Q: The target is a MarR family winged helix-turn-helix transcriptional regulator from Actinomycetes.

Target sequence: MNVHERTNQWSSETVAASPMLAVIAAARVLESQVNEALSSVTLSLARLALLHRLADSTKPVGLKDLAEALGCSKSNASVLADRMLREGYLTRETDPADRRGVLLSLTPAGAAAHAAGFEVVARQQDEVFADVAPRDCDTLLQVLGQVTR

Starting minibinder: SRRRIVEMLKRVARFFVKRGNSDPKLITAYAEAALELSGVPESEWPDYVEEALRLVPRFQRQVAENGEIDPADQ

Co-folded model of the target and the binder:
Amino acid sequence: MNVHERTNQWSSETVAASPMLAVIAAARVLESQVNEALSSVTLSLARLALLHRLADSTKPVGLKDLAEALGCSKSNASVLADRMLREGYLTRETDPADRRGVLLSLTPAGAAAHAAGFEVVARQQDEVFADVAPRDCDTLLQVLGQVTR
Amino acid sequence: SRRRIVEMLKRVARFFVKRGNSDPKLITAYAEAALELSGVPESEWPDYVEEALRLVPRFQRQVAENGEIDPADQ
Repeated sequence: MNVHERTNQWSSETVAASPMLAVIAAARVLESQVNEALSSVTLSLARLALLHRLADSTKPVGLKDLAEALGCSKSNASVLADRMLREGYLTRETDPADRRGVLLSLTPAGAAAHAAGFEVVARQQDEVFADVAPRDCDTLLQVLGQVTR
Repeated sequence: SRRRIVEMLKRVARFFVKRGNSDPKLITAYAEAALELSGVPESEWPDYVEEALRLVPRFQRQVAENGEIDPADQ
């Protein structure tokens, strides 16, 4: 069953008449497609976001800062980080300021996965927007910027 | 496509530049790991690894001269 069939709670006629519902439905479809594409490199948008926060930092990053960057609870960030530690993407060290806290950094495998994950996102974007004119993509970005201010 | 793979290698290069690391053995290892994950045929790796090795000193010069990597390379 494709994503449209699973996530379309609204009639196609209702969605076509509502920009709000159309954007929400499109976001669900596109997010699902990107996550599926990322699974080919054992990633997800959440995992890629975690890798990105660490790649963007020159210093080890704590769970509080990761949770803030991911937009989730510290507990949820901890569960995700623990999985990625076991998978070899991260290393951890004890936070000298908090003996119960951990600081996280990328391993070589984590850095490679970060780079490959963004390549997957770029490939998925090229495929999804292949038949969309560049000027229409620009207009889309402009409109989305206006409505999400 | 080669464009997307080069953009991936730029990301590897930015990782090294941000950390002040220009060790060619490490750059090669990271680039090869990324190429492998992306399914790039091994016959193409030498040319791509050479690209990654050229990108790091180029980005280092940009940071030294301008304080940041050029927007076109971000």

A: Every structure and binding outcome here is a prediction from a modelled interface, and none is measured.

Q: What is the net effect on binding of the substitution P57A in the starting binder?

A: A large predicted loss. P57, in the binder's third helix, has no steady target contact, yet the alanine variant cannot be placed with confidence. Contacts do not explain this; proline may help shape the binder's fold.

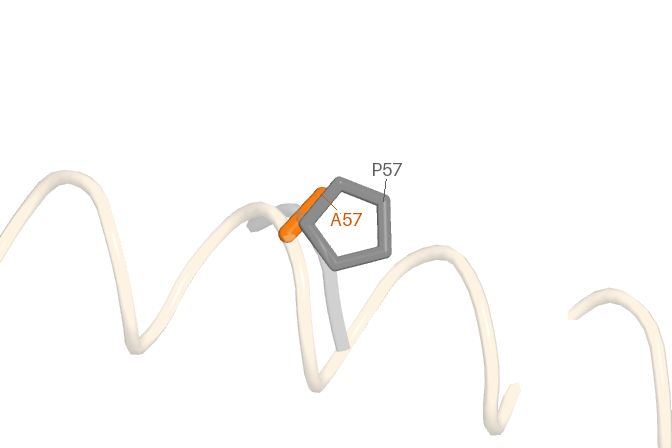
P57A, with the old side chain gray and the new one orange; target residues, blue in close-ups, are too distant to appear. The close-ups each come from a single predicted structure, whose polar contacts are dashed; a bond that most other predictions lack is treated as absent in the text.

Q: Would K18L hurt the binder's grip?

A: Yes, it is predicted to weaken binding. K18, in the first helix, forms a salt bridge and a backbone hydrogen bond with target D56 and rests against that residue and T58. Leucine can form neither bond, which may be why its pose is uncertain.

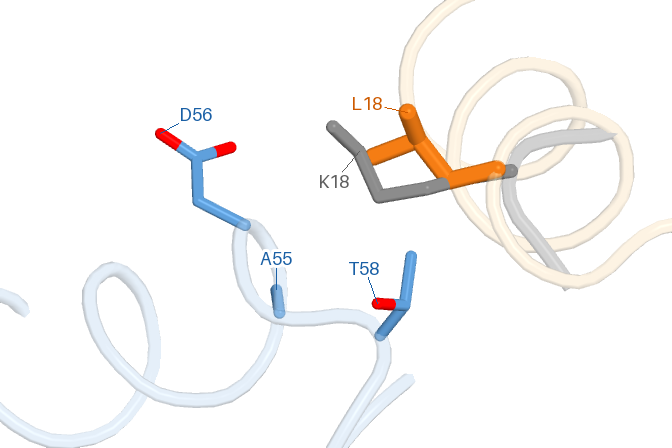
K18L with target residues A55, D56 and T58.

Q: Tell me whether I5R binds better or worse than the best design so far.

A: Worse, by prediction. I5, in the first helix, lies against target E119. Arginine could in principle pair with that glutamate, but no reliable pose emerges, so a nearby opposite charge seems insufficient.

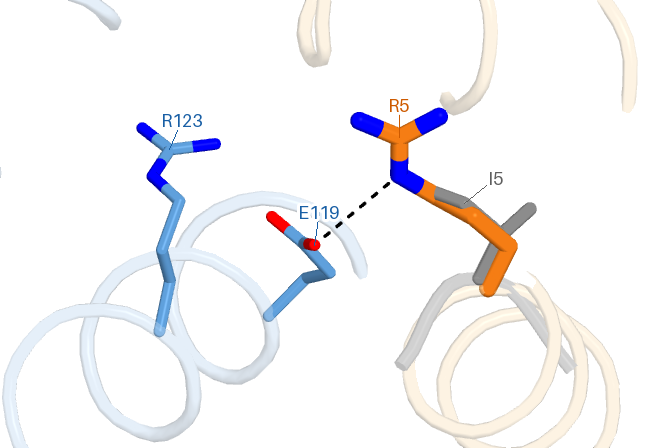
I5R with target residues E119 and R123.

Q: Will the target be bound less tightly after F15L?

A: Yes, much less tightly, according to the model. The F15 ring extends from the first helix onto target A55, L106 and A111. Leucine leaves the placement unresolved, perhaps because it is too small to cover this hydrophobic patch.

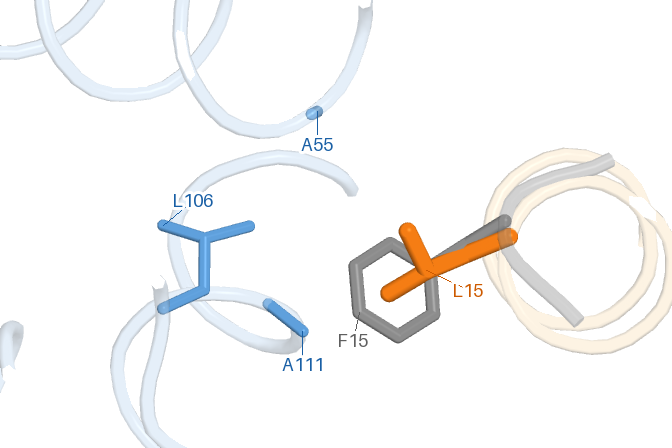
F15L with target residues A55, L106 and A111.

Q: Summarise the binding consequence of M8N.

A: Sharply reduced predicted binding. M8, also in the first helix, lies across A115, A116 and E119 of a target helix. Short, polar asparagine is probably a poor partner for those alanines, and no dependable pose is found.

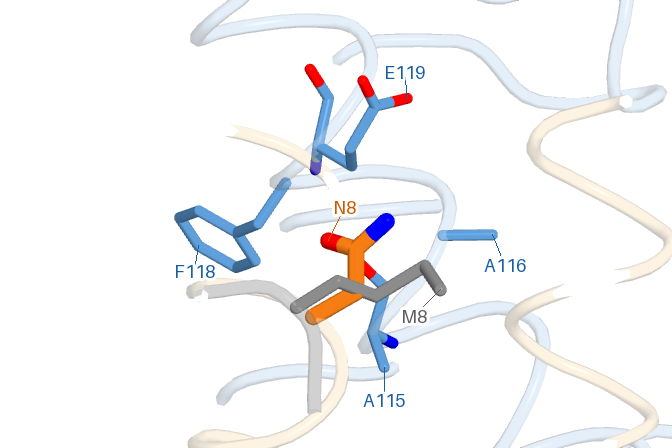
M8N laid onto the earlier pose, with target residues A115, A116, F118 and E119.

Q: What net effect does Y30H have?

A: A predicted loss in binding. Y30, in the binder's second helix, leans on target P108 and A111. Histidine's smaller, more polar ring may suit this nonpolar spot less well, though its pose is too uncertain to tell.

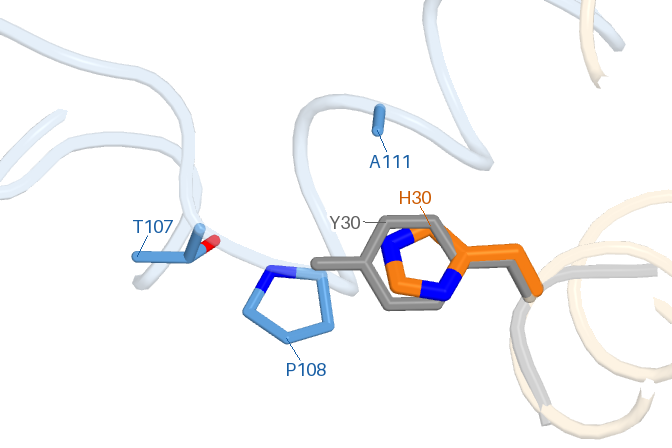
Y30H with target residues T107, P108 and A111.

Q: Would M8R loosen the binder's hold?

A: Yes, severely, in the prediction. Arginine has the length asparagine lacks, but it too yields no trustworthy pose. Together the variants suggest that methionine's hydrophobic character matters against target A115 and A116.

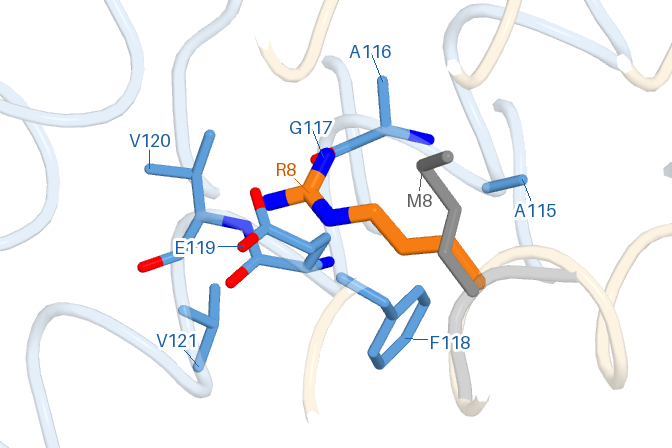
M8R laid onto the earlier pose, with target residues including A115, A116 and E119.

Q: Does R11I leave binding better or worse?

A: Better, the model predicts. R11, in the first helix, lies against target H114, A115 and F118 without a salt bridge. Isoleucine keeps A115 and F118, a nonpolar surface that plausibly prefers an uncharged neighbor. The gain comes even though F15 loses target L106 and K18 loses its backbone hydrogen bond to target D56. R11I is carried forward.

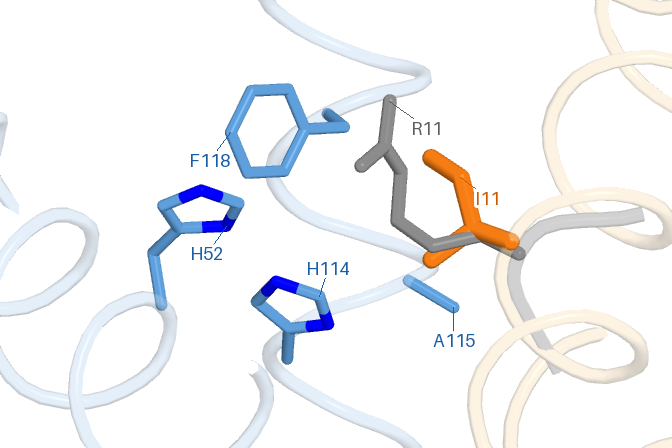
R11I with target residues H52, H114, A115 and F118.

Q: Will the target be held less tightly after L37Q?

A: Yes, less tightly, by prediction. L37, in the second helix, covers target A112, A113 and A116, whereas glutamine retains only A113. Alanine side chains offer its amide no hydrogen-bonding partner, which likely contributes.

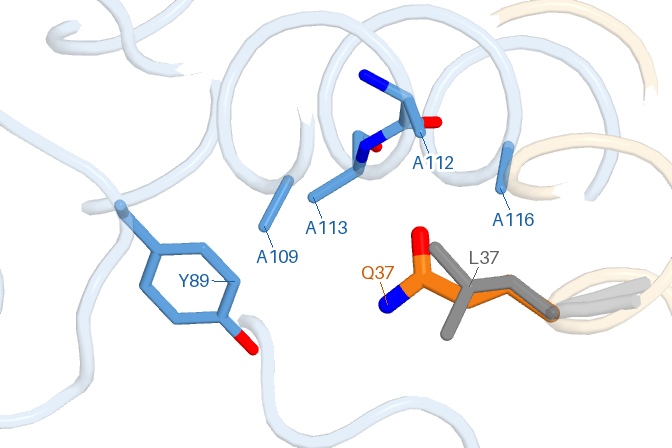
L37Q with target residues including A112, A113 and A116.

Q: Sum up what I5P does to binding.

A: Predicted binding falls steeply. Isoleucine rests on target E119, while the proline variant has no well-defined placement. Proline lacks a backbone amide hydrogen and may distort the start of the first helix.

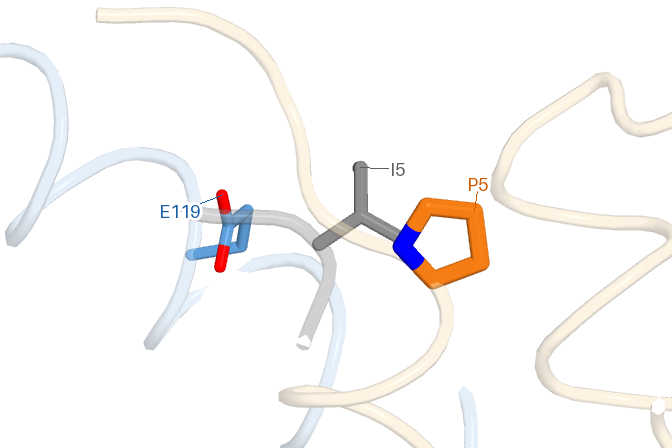
I5P with target residue E119.

Q: What is the net effect of Y30S on the best design so far?

A: A large predicted gain. Serine gives up tyrosine's contact with target A111, stays against P108 and hydrogen-bonds to its backbone. F15 regains target L106 and K18 regains its backbone bond to target D56, although R3 loses its salt bridge to target D126 and L37 leaves target A112. Removing the ring may let the binder seat better. Y30S is kept alongside R11I.

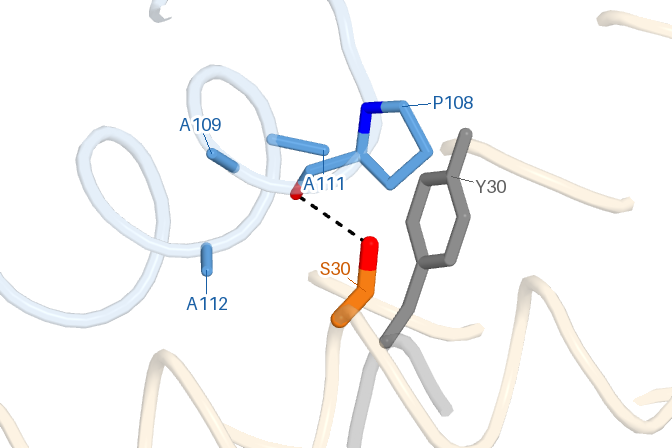
Y30S with target residues P108, A109, A111 and A112.

Q: Would R19L hurt the grip?

A: Yes, it is expected to weaken binding greatly. From the end of the first helix, R19 hydrogen-bonds to the backbone of target L54, A55 and S57, where a helix runs into a loop. Leucine cannot donate such bonds and keeps no lasting contact, suggesting that arginine acts as an anchor.

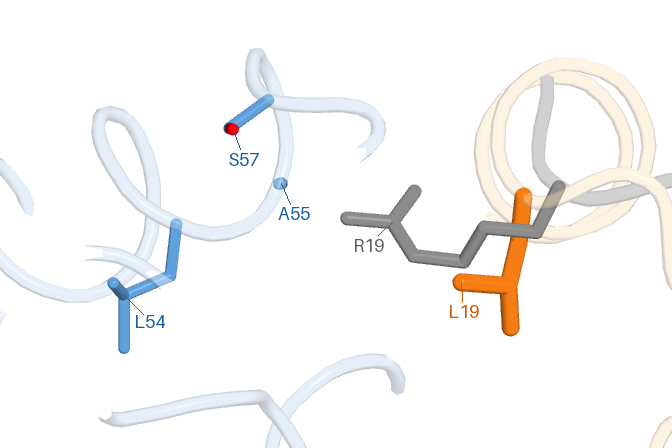
R19L with target residues L54, A55 and S57.

Q: Tell me whether R4Y makes binding better or worse.

A: Better, as computed. R4, early in the first helix, forms salt bridges with target E119 and D126 and touches A122 and R123. Tyrosine lies along all of these and hydrogen-bonds to D126, while binder R3 recovers its salt bridge to D126. The ring may cover this helical surface better and avoid repulsion from target R123. R4Y joins the retained substitutions.

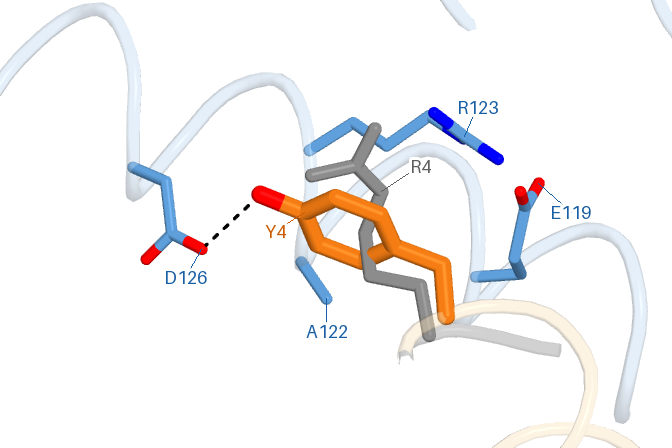
R4Y with target residues E119, A122, R123 and D126.

Q: Will the target be bound less tightly after R19Y?

A: Yes, far less tightly in the model. Arginine's bonds to the backbone of target L54, A55 and S57 disappear, the binder shifts, and tyrosine ends up against target T42. A hydroxyl apparently cannot replace arginine's spread of hydrogen-bond donors.

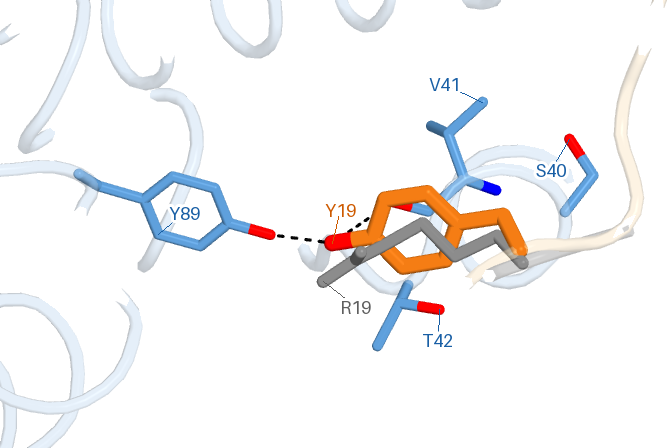
R19Y with the old binder laid onto the new pose, near target residues S40, V41, T42 and Y89.

Q: Summarise the consequence of L37N.

A: Reduced predicted binding. Leucine now sits on target A113 and A116, while asparagine only grazes these, V41 and A112. As with glutamine, a polar amide seems ill suited to this alanine-rich face.

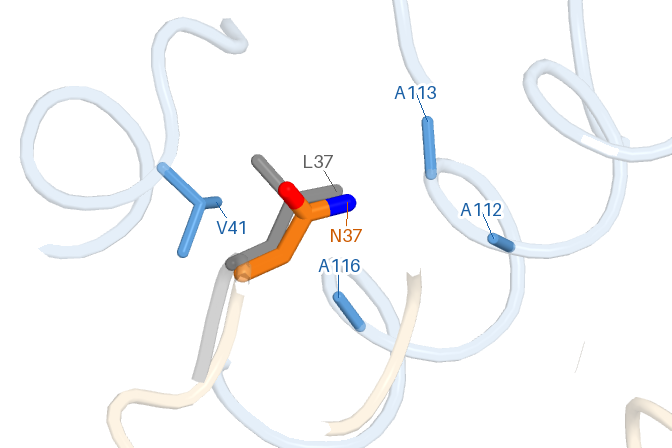
L37N with target residues V41, A112, A113 and A116.

Q: What net effect does S30I have on binding?

A: Essentially none is predicted. Isoleucine trades serine's backbone hydrogen bond to target P108 for packing against P108, A111 and A112. K18 also settles against target D56, and L37 regains target A112. The added packing may offset the lost bond, which therefore looks dispensable. Serine stays.

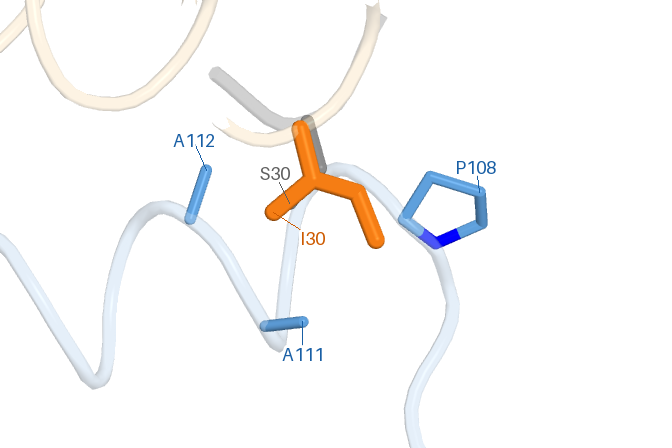
S30I with target residues P108, A111 and A112.

Q: Would R19L hurt the grip now that the binder carries R4Y?

A: Yes, predicted binding again weakens greatly. The backbone bonds to target L54, A55 and S57 are lost, and the binder adopts another pose, with leucine on target V41 and T42. Tyrosine at position 4 does not appear to compensate.

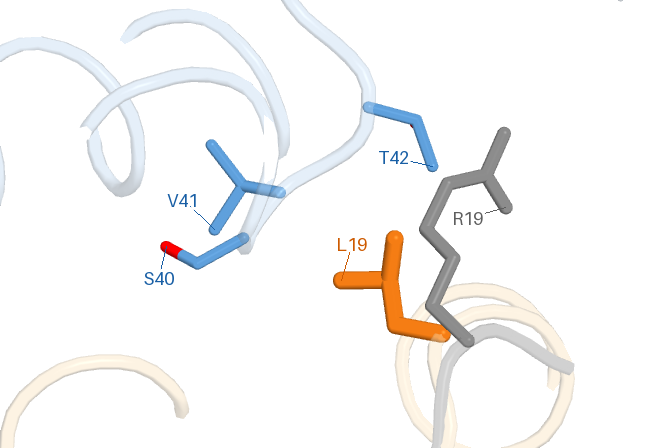
R19L with the old binder laid onto the new pose, near target residues S40, V41 and T42.

Q: Which design is best overall?

A: The one carrying R4Y, R11I and Y30S. It has a confidently modelled interface and is predicted to bind far better than the start.

Final sequence: SRRYIVEMLKIVARFFVKRGNSDPKLITASAEAALELSGVPESEWPDYVEEALRLVPRFQRQVAENGEIDPADQ

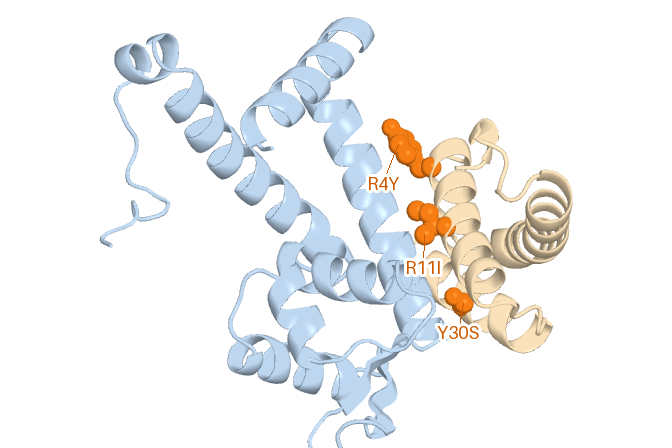
The final complex, with the target pale blue, the binder pale orange and the substituted side chains as orange spheres.

Q: What does this target want from a binder?

A: The predictions favor hydrophobic cover along the target's alanine-rich helix. That means binder M8 on A115 and A116, I11 on A115 and F118, the F15 ring on L106 and A111, and L37 on A113 and A116. Binder A34 also touches target A112, but is untested. At binder position 30, facing target P108, serine or isoleucine is preferred over tyrosine or histidine.

They also favor polar anchors at either end. Binder R19 bonds to the target backbone at L54, A55 and S57, and K18 pairs with target D56. At the other end, binder Y4 lies along the target helix and, with R3, engages target D126.

The predictions disfavor polar or charged replacements at binder positions 8 and 37, shrinking F15 to leucine, removing the basic side chains at 18 and 19, and arginine or proline at 5. They also favor keeping binder P57, even though it makes no steady contact with the target.